Nanobody substitutions against a Fis family transcriptional regulator

The target is a Fis family transcriptional regulator from Catenovulum.

Target sequence: MNKKQIKKTEKQIIEQLTKVCHLALAQIEGFVWLTHKVNYDQLQSSLIVICVFDTQASASQAQLKQQQITLKDWIVEHLKTVNICLNKPDKQIKLDNEQACEKQHQGNWHARISQL

Starting nanobody: QVQLVESGGGLVQAGGSLRLSCAASGSTVGLLFVGWYRQAPGKQRDFLAVIGFGDRTYYADSVKGRFTISRDNAKNTAYLQMNSLKVEDTAVYYCAASLIGPVDMDYWGQGTQVTVSS

Modelled complex:
């Protein structure tokens, strides 16, 4: 992709994921934020969305309540509105938590996200 | 739409201290990831510090122990306290914010000049 297309696509991803973030903040207990990582040379296979919970316990509880499916559906639906279709949503949408980052990376999310 | 306005820059002697402020509008600062960056002439913009969920903070190694990021939700303002300033800290300082994560910032202030003299 050229630089203009990358900037437009990045803005679209951020706008759509911000809408999902607001839905999750309103409806999913323990959810605190989400972010993404992407290589624009391989957009649809490399885009990863990380949904972050406040604790390991709340992340585990969300999985028991199958709320990762709800997050996946919201992310897939919103990205589709800007013509982004994830190749493998079950692998490209991940749950994480602040406690794990603090314990394993001393709170350095940049380092933790870069390992994905 | 989030808007950010920095203030508090200026001239300070080496070894001195300065506090920068970042006033936010359009969103509550407690719901944002707020970061501080700087750019010296001819150089790339450097990350300094970020504050996010639960007032958790992370600092670049170059400023750890000297700089402190904080925020006051009642004033809707974030701060960067800079102590033990060095001539190498001379730069334009930018406040930035994101609604989605501490790494990729969406909103940027105009910048404030900090000049550290020997």
């Amino acid at each position: 992709m050229n630089k203009k297309q990358i900037k437009k696509t990045e803005k679209q991803i951020i706008e759509q994921l911000t809408k999902v973030c607001h839905l999750a903040l309103a409806q999913i207990e323990g959810f605190v934020w989400l972010t993404h990582k992407v290589n624009y040379d391989q957009l649809q296979s490399s885009l990863i969305v990380i949904c972050v919970f406040d604790t390991q316990a709340s992340a585990s509880q969300a999985q028991l309540k199958q709320q990762q499916i709800t997050l996946k559906d919201w992310i897939v639906e919103h990205l589709k509105t800007v013509n982004i279709c994830l190749n493998k949503p079950d692998k490209q949408i991940k749950l994480d938590n602040e406690q794990a980052c603090e314990k394993q990376h001393q709170g350095n999310w940049h380092a933790r996200i870069s390992q994905l | 739409q989030v808007q950010l306005v920095e203030s508090g820059g200026g001239l300070v002697q080496a070894g001195g201290s300065l506090r920068l402020s970042c006033a936010a509008s359009g969103s509550t600062v407690g719901l944002l990831f707020v970061g501080w960056y700087r750019q010296a002439p001819g150089k790339q913009r450097d990350f300094l510090a970020v504050i996010g969920f639960g007032d958790r903070t992370y600092y670049a190694d170059s400023v750890k122990g000297r700089f402190t990021i904080s925020r006051d939700n009642a004033k809707n303002t974030a701060y960067l306290q800079m102590n033990s300033l060095k001539v190498e800290d001379t730069a334009v300082y930018y406040c930035a914010a994101s609604l989605i994560g501490p790494v990729d910032m969406d909103y940027w202030g105009q910048g404030t000049q900090v000049t550290v003299s020997s």

None of these binders has been made or tested, so all structures and effects on binding are predictions.

The first candidate carries Y58S in CDR2 and P102S in CDR3. In the starting parent, Tyr58 hydrogen-bonds to the target's Asn108, and Pro102 rests against the target's Trp33 and Trp109. The pair is predicted to impair binding severely. No reliable pose emerges, possibly because two small polar serines cannot replace the packing surface of two rings.

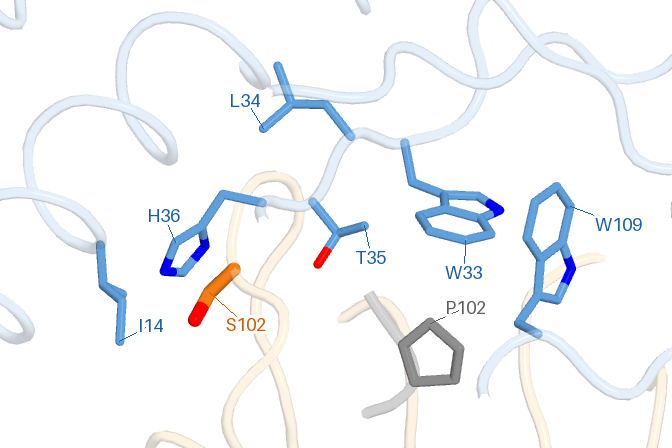
P102S overlaid on the parent's pose near target Trp33 and Trp109, with the old side chain gray, the new one orange and target residues blue. These views use one predicted model apiece and draw its polar contacts as dashes; the text goes by what most predictions agree on, which may be fewer bonds.

Next come F53Y in CDR2 and D104S in CDR3. Phe53 lies against target Val32, Asp54 and Glu98, while Asp104 sits near the like charge of target Glu10. The predicted effect is positive, and this candidate becomes the parent. Tyr53 keeps those contacts and adds target Trp33, and Ser104 only grazes Glu10. Relief of charge repulsion is a plausible reason, though the added packing could also contribute.

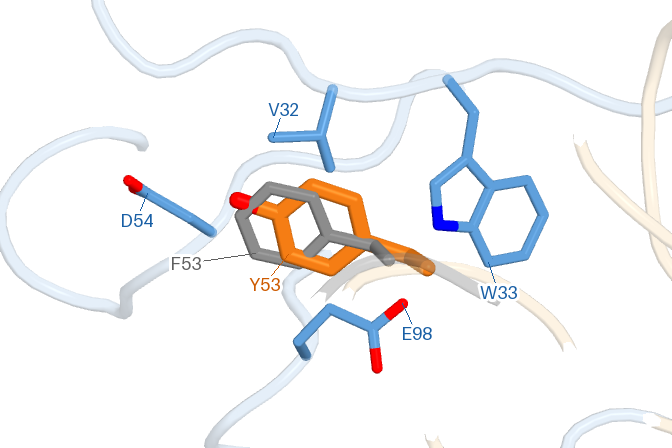
F53Y with target Val32, Trp33, Asp54 and Glu98.

Y53F then removes the new hydroxyl, alongside G101T in CDR3, where Gly101 makes a backbone-to-backbone hydrogen bond with Leu34 in a target strand. The calculation disfavors this candidate. Thr101 packs against and hydrogen-bonds to target Thr35, and binder Val103 reaches target Trp109, but Phe53 retains only a faint contact with target Val32. The gains in CDR3 apparently do not repay the lost CDR2 packing.

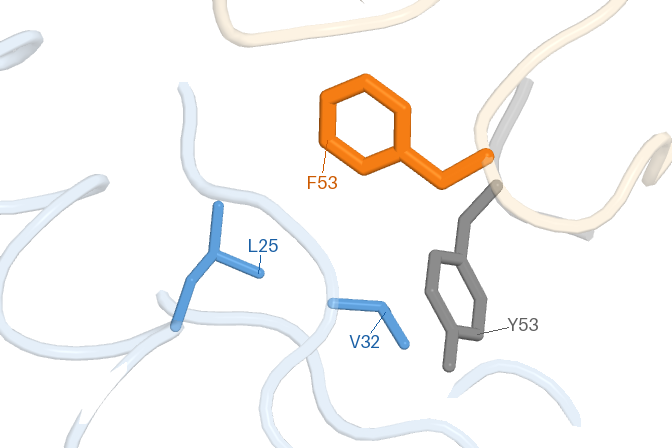
Y53F near target Leu25 and Val32, with the parent overlaid on the candidate's pose.

F33E in CDR1 is paired with L99G in CDR3. The binder's Phe33 leans on the target's Trp33, whereas Leu99 just brushes target Thr18. Together the substitutions are predicted to destabilize the complex greatly, and the binder cannot be placed with confidence. Trading an aromatic partner of tryptophan for a carboxylate is a likely cost, and glycine may also loosen CDR3.

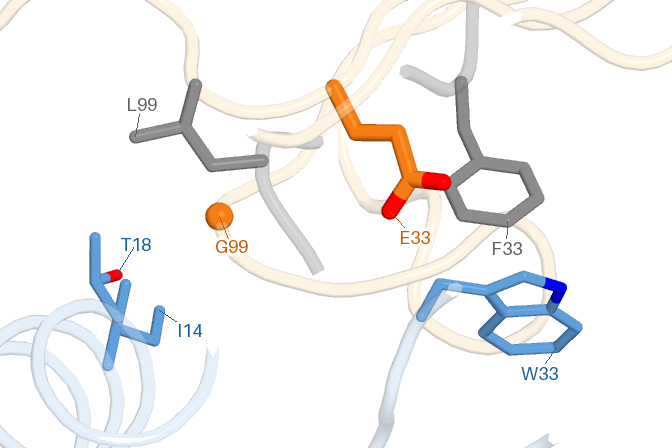
F33E and L99G with target Ile14, Thr18 and Trp33.

Another candidate combines Y58L with I100V. Tyr58 supplies the hydrogen bond to target Asn108, and Ile100 in CDR3 nestles among target Ile14, Leu17 and Leu34. The predicted effect is strongly negative, with no dependable binding geometry. Leucine cannot make that hydrogen bond and valine reaches less far into the hydrophobic patch, so either could be responsible.

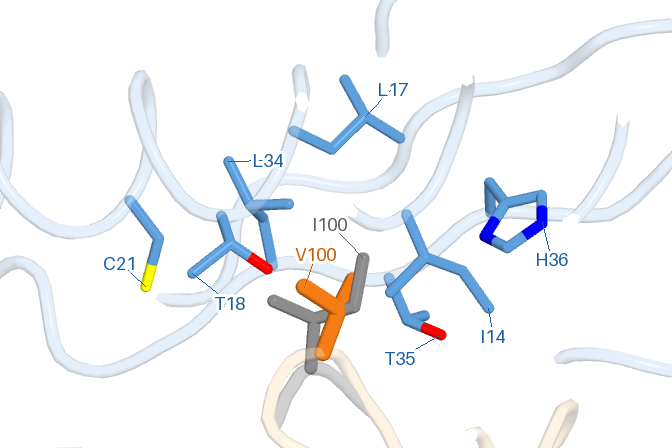
I100V with target residues including Ile14, Leu17 and Leu34.

Y53W and P102L alter two neighbors of target Trp33. Tyr53 also touches target Val32, Asp54 and Glu98, and Pro102 touches target Trp109. This candidate is heavily disfavored by the calculation. Its contacts are too uncertain to read, but the larger side chains may not fit, and losing proline may relax a useful bend in CDR3.

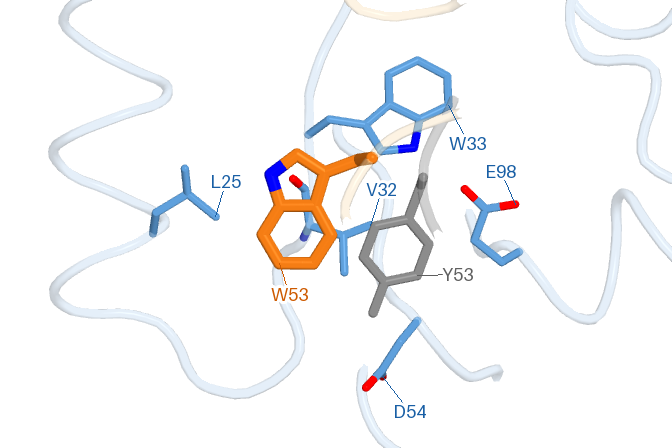
Y53W with target Leu25, Val32, Trp33, Asp54 and Glu98.

Within CDR2, Y53I comes with R56S. Both old residues contact target Glu98, Arg56 through a salt bridge. The substitutions are predicted to impair binding sharply and leave no trustworthy pose. Serine cannot preserve the charge pair, which may matter, although its effect cannot be separated from that of the branched isoleucine.

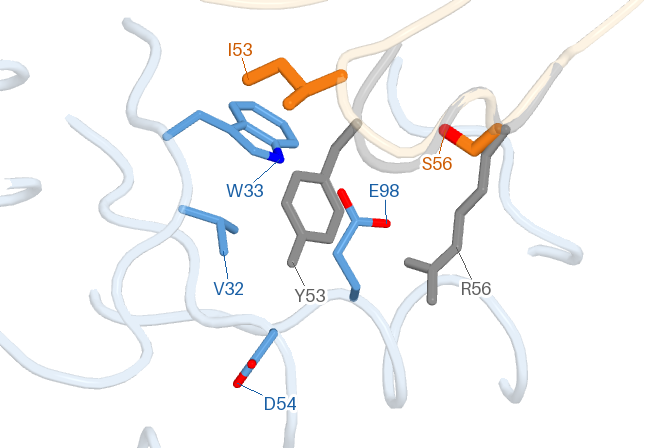
Y53I and R56S overlaid on the parent's pose, with target Val32, Trp33, Asp54 and Glu98.

The next pairing is Y53N with I100V, changing the ring beside target Val32 and Trp33 and the isoleucine against target Ile14, Leu17 and Leu34. A large destabilization of the complex is predicted, and the binder finds no settled position. Valine has now appeared in two such candidates, which casts suspicion on shortening Ile100 without isolating it.

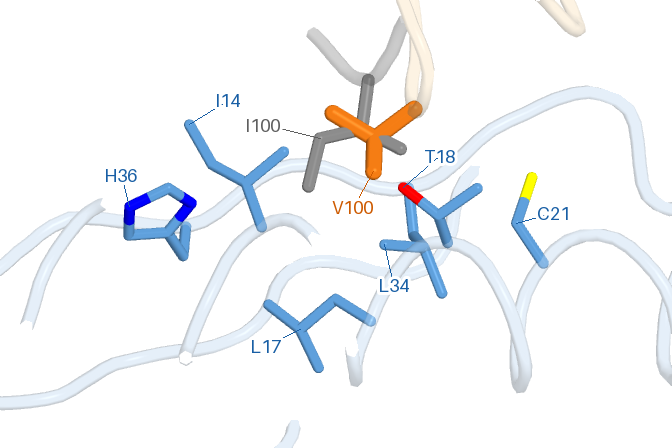
I100V amid target Ile14, Leu17, Thr18, Cys21, Leu34 and His36.

L32P in CDR1 accompanies V103I in CDR3. Leu32 contacts target Trp33, and Val103 sits against His110 and Ile113 in a target helix. Here the predicted effect is negative. Pro32 makes no consistent contact, while Ile103 touches the same two residues as valine. The candidate seems to give up packing without gaining a partner, and proline may distort CDR1.

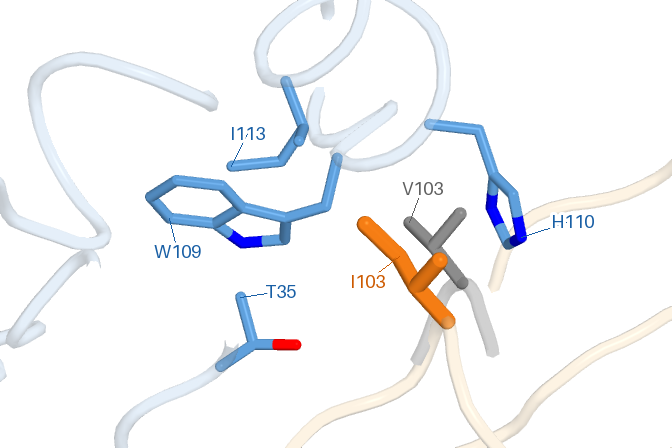
V103I with target Thr35, Trp109, His110 and Ile113.

R56L and P102Y replace the arginine paired with target Glu98 and the proline lying against target Trp33 and Trp109. The calculation strongly disfavors the result and offers no reliable arrangement. Leucine cannot form a salt bridge, and tyrosine is probably a poor match for the space a compact proline fills.

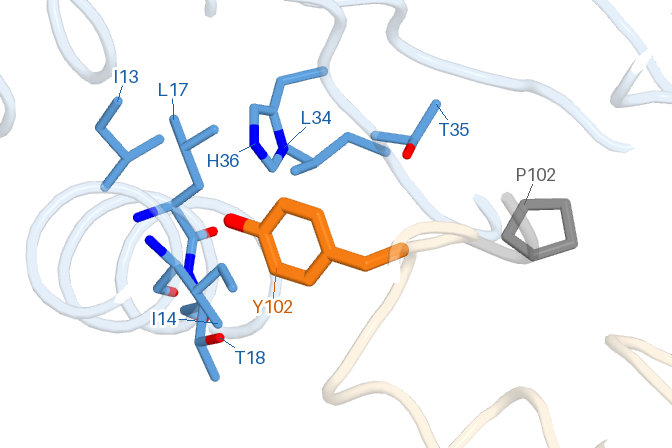
P102Y overlaid on the parent's pose, near target residues including Ile14, Leu17 and Leu34.

V103T and D106A both fall in CDR3. Val103 contacts target His110 and Ile113, and Asp106 lies on target Ile14, close to the negative charge of Glu10. This pair is predicted to improve binding and is carried forward. Thr103 hydrogen-bonds to target Thr35 and the backbone of His36, while Ala106 only skims Ile14. Elsewhere, binder Arg56 gains a salt bridge to target Glu102, and binder Leu99 meets target Cys21 and His22. The binder loses the Tyr58 hydrogen bond to Asn108 and the Pro102 contact with Trp109. New hydrogen bonds along the target strand and reduced repulsion plausibly outweigh those losses.

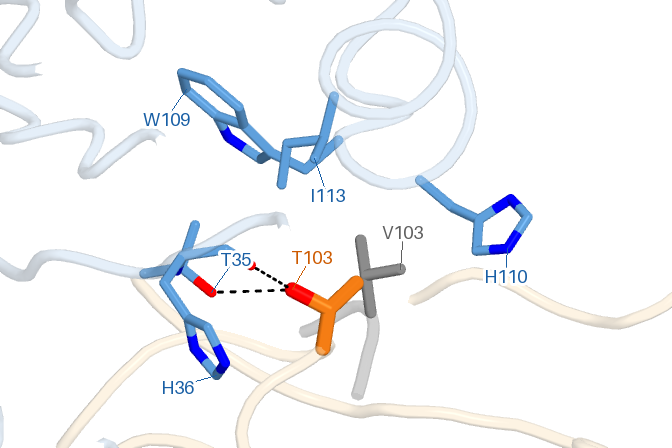
V103T with target Thr35, His36, Trp109, His110 and Ile113.

On this new parent, Y58N is combined with A106P. Tyr58 now rests on target Asn108 and His110, and Ala106 hardly reaches target Ile14. The substitutions are predicted to destabilize the complex. Pro106 packs against Ile14, but Asn58 keeps just a glancing contact with Asn108. Binder Ser104 trades hydrogen bonds with target Thr35 and His36 for one with Glu10, and binder Leu99 leaves target Leu25. Both the missing aromatic ring and a shift of CDR3 could contribute.

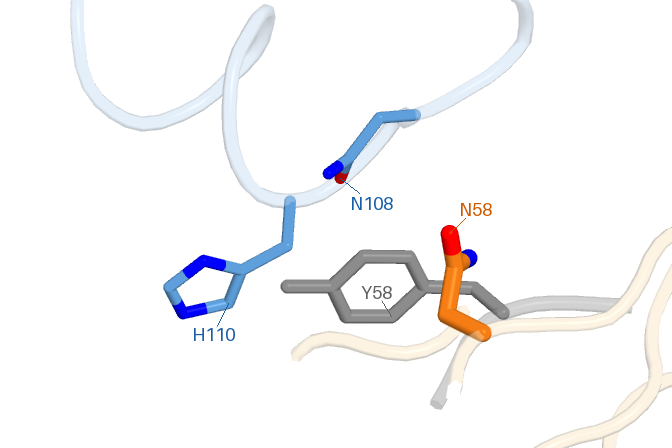
Y58N with target Asn108 and His110.

G101T and P102F change adjacent CDR3 residues, the glycine bonded to the backbone of target Leu34 and the proline on target Trp33. The predicted effect is very negative, with no credible pose. Thr101 still allowed a defined complex earlier, so phenylalanine, or the two together, may be what disrupts the fit along the strand.

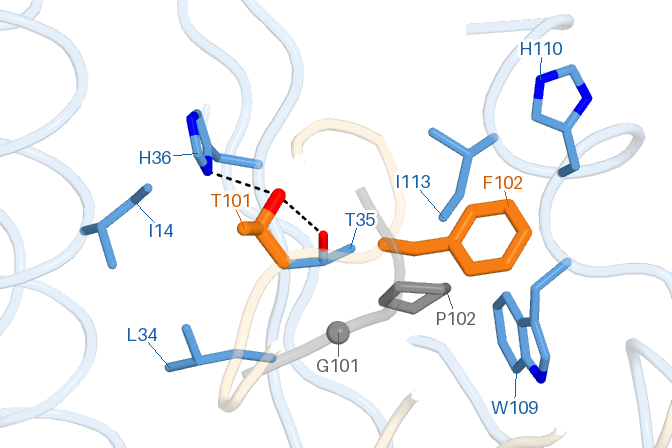
G101T and P102F with target residues including Leu34, Thr35 and Trp109.

Y53A arrives together with G101F. In the parent, Tyr53 contacts target Val32 and Glu98, and Gly101 pairs with the backbone of target Leu34. This combination is predicted to impair binding greatly, and its placement is uncertain. A bulky ring where two backbones approach closely could prevent their pairing, though alanine's share is unknown.

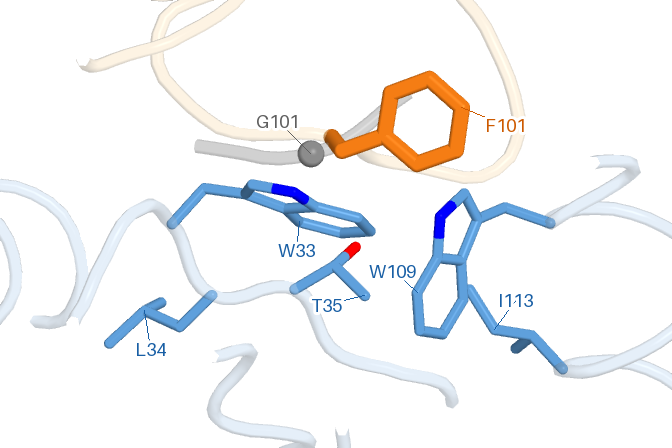
G101F with target Trp33, Leu34, Thr35, Trp109 and Ile113.

L32K and Y53G replace the leucine against target Trp33 and the tyrosine against target Val32 and Glu98. The candidate is strongly favored by the calculation and becomes the parent. Local contacts do not explain this, since Lys32 only brushes target Cys21, Leu25 and Val32, and Gly53 has no persistent partner. Farther away, binder framework residues engage target His110, Tyr37 by a hydrogen bond and Phe47 by packing, and binder Tyr58 reaches target Gly107. Meanwhile, Arg56 loses its bridge to target Glu102, and Leu99 leaves target Thr18 and Cys21. The two substitutions may let the nanobody settle into an orientation that uses more of its framework.

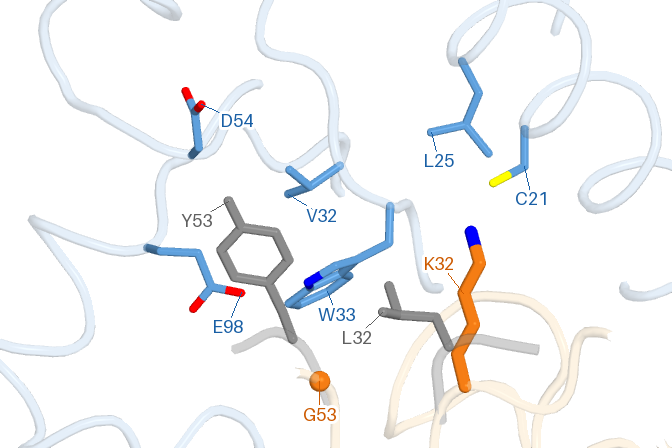
L32K and Y53G with target Cys21, Leu25, Val32, Trp33, Asp54 and Glu98.

I100V and A106G each trim one carbon from CDR3. Ile100 now packs against target Leu17, Thr18 and Cys21, while Ala106 lightly touches target Ile14. The calculation disfavors this pair by a wide margin and yields no convincing pose. Glycine may add unwanted flexibility, but the recurring result with valine suggests that the helix needs isoleucine's full reach.

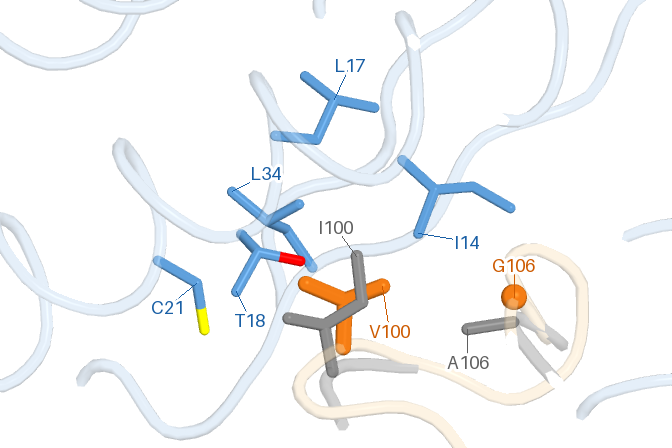
I100V and A106G with target Ile14, Leu17, Thr18, Cys21 and Leu34.

F33L is joined by I100D, affecting the ring on target Trp33 and the isoleucine on target Leu17, Thr18 and Cys21. They are predicted to destabilize the complex severely, leaving no interpretable interface. Burying aspartate against a largely hydrophobic surface is probably costly, and leucine lacks phenylalanine's flat aromatic face.

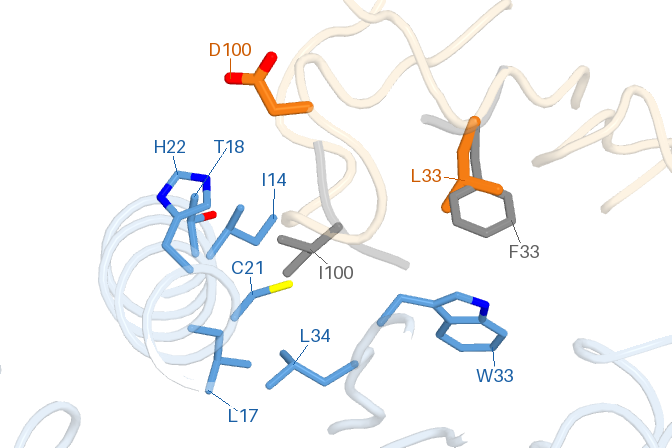
F33L and I100D overlaid on the parent's pose, with target residues including Leu17, Thr18, Cys21 and Trp33.

The best design overall carries L32K, F53G, V103T, D104S and D106A, and is predicted to bind far better than the starting nanobody.

Final sequence: QVQLVESGGGLVQAGGSLRLSCAASGSTVGLKFVGWYRQAPGKQRDFLAVIGGGDRTYYADSVKGRFTISRDNAKNTAYLQMNSLKVEDTAVYYCAASLIGPTSMAYWGQGTQVTVSS

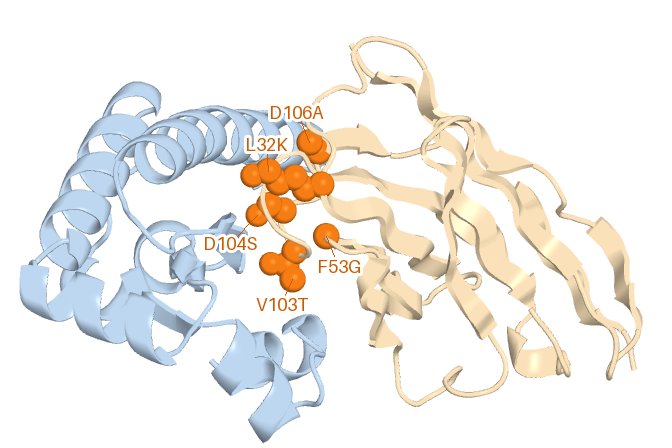
The final complex, with the target pale blue, the binder pale orange and side chains that differ from the start as orange spheres.

For this target, the predictions favor a CDR3 that joins hydrophobic packing to hydrogen bonding along a strand. Binder Ile100 covers the target helix at Leu17, Thr18 and Cys21, Gly101 pairs with the backbone of target Leu34, and Pro102 fits against target Trp33 and Trp109. Small hydroxyl side chains at binder positions 103 and 104 then bond to target Thr35 and His36. Aromatic binder residues complete the interface, with Phe33 on target Trp33, Tyr58 along target Gly107 to His110, and Tyr37 and Phe47 at His110. Binder position 53 needs no ring, at least when glycine there accompanies Lys32.

The predictions argue against acidic residues at binder positions 104 and 106 near target Glu10, a shorter or charged residue at 100, added bulk at 101, and replacement of Phe33, Tyr58 or Pro102. Because the substitutions come in pairs, each of these single-position preferences remains an inference.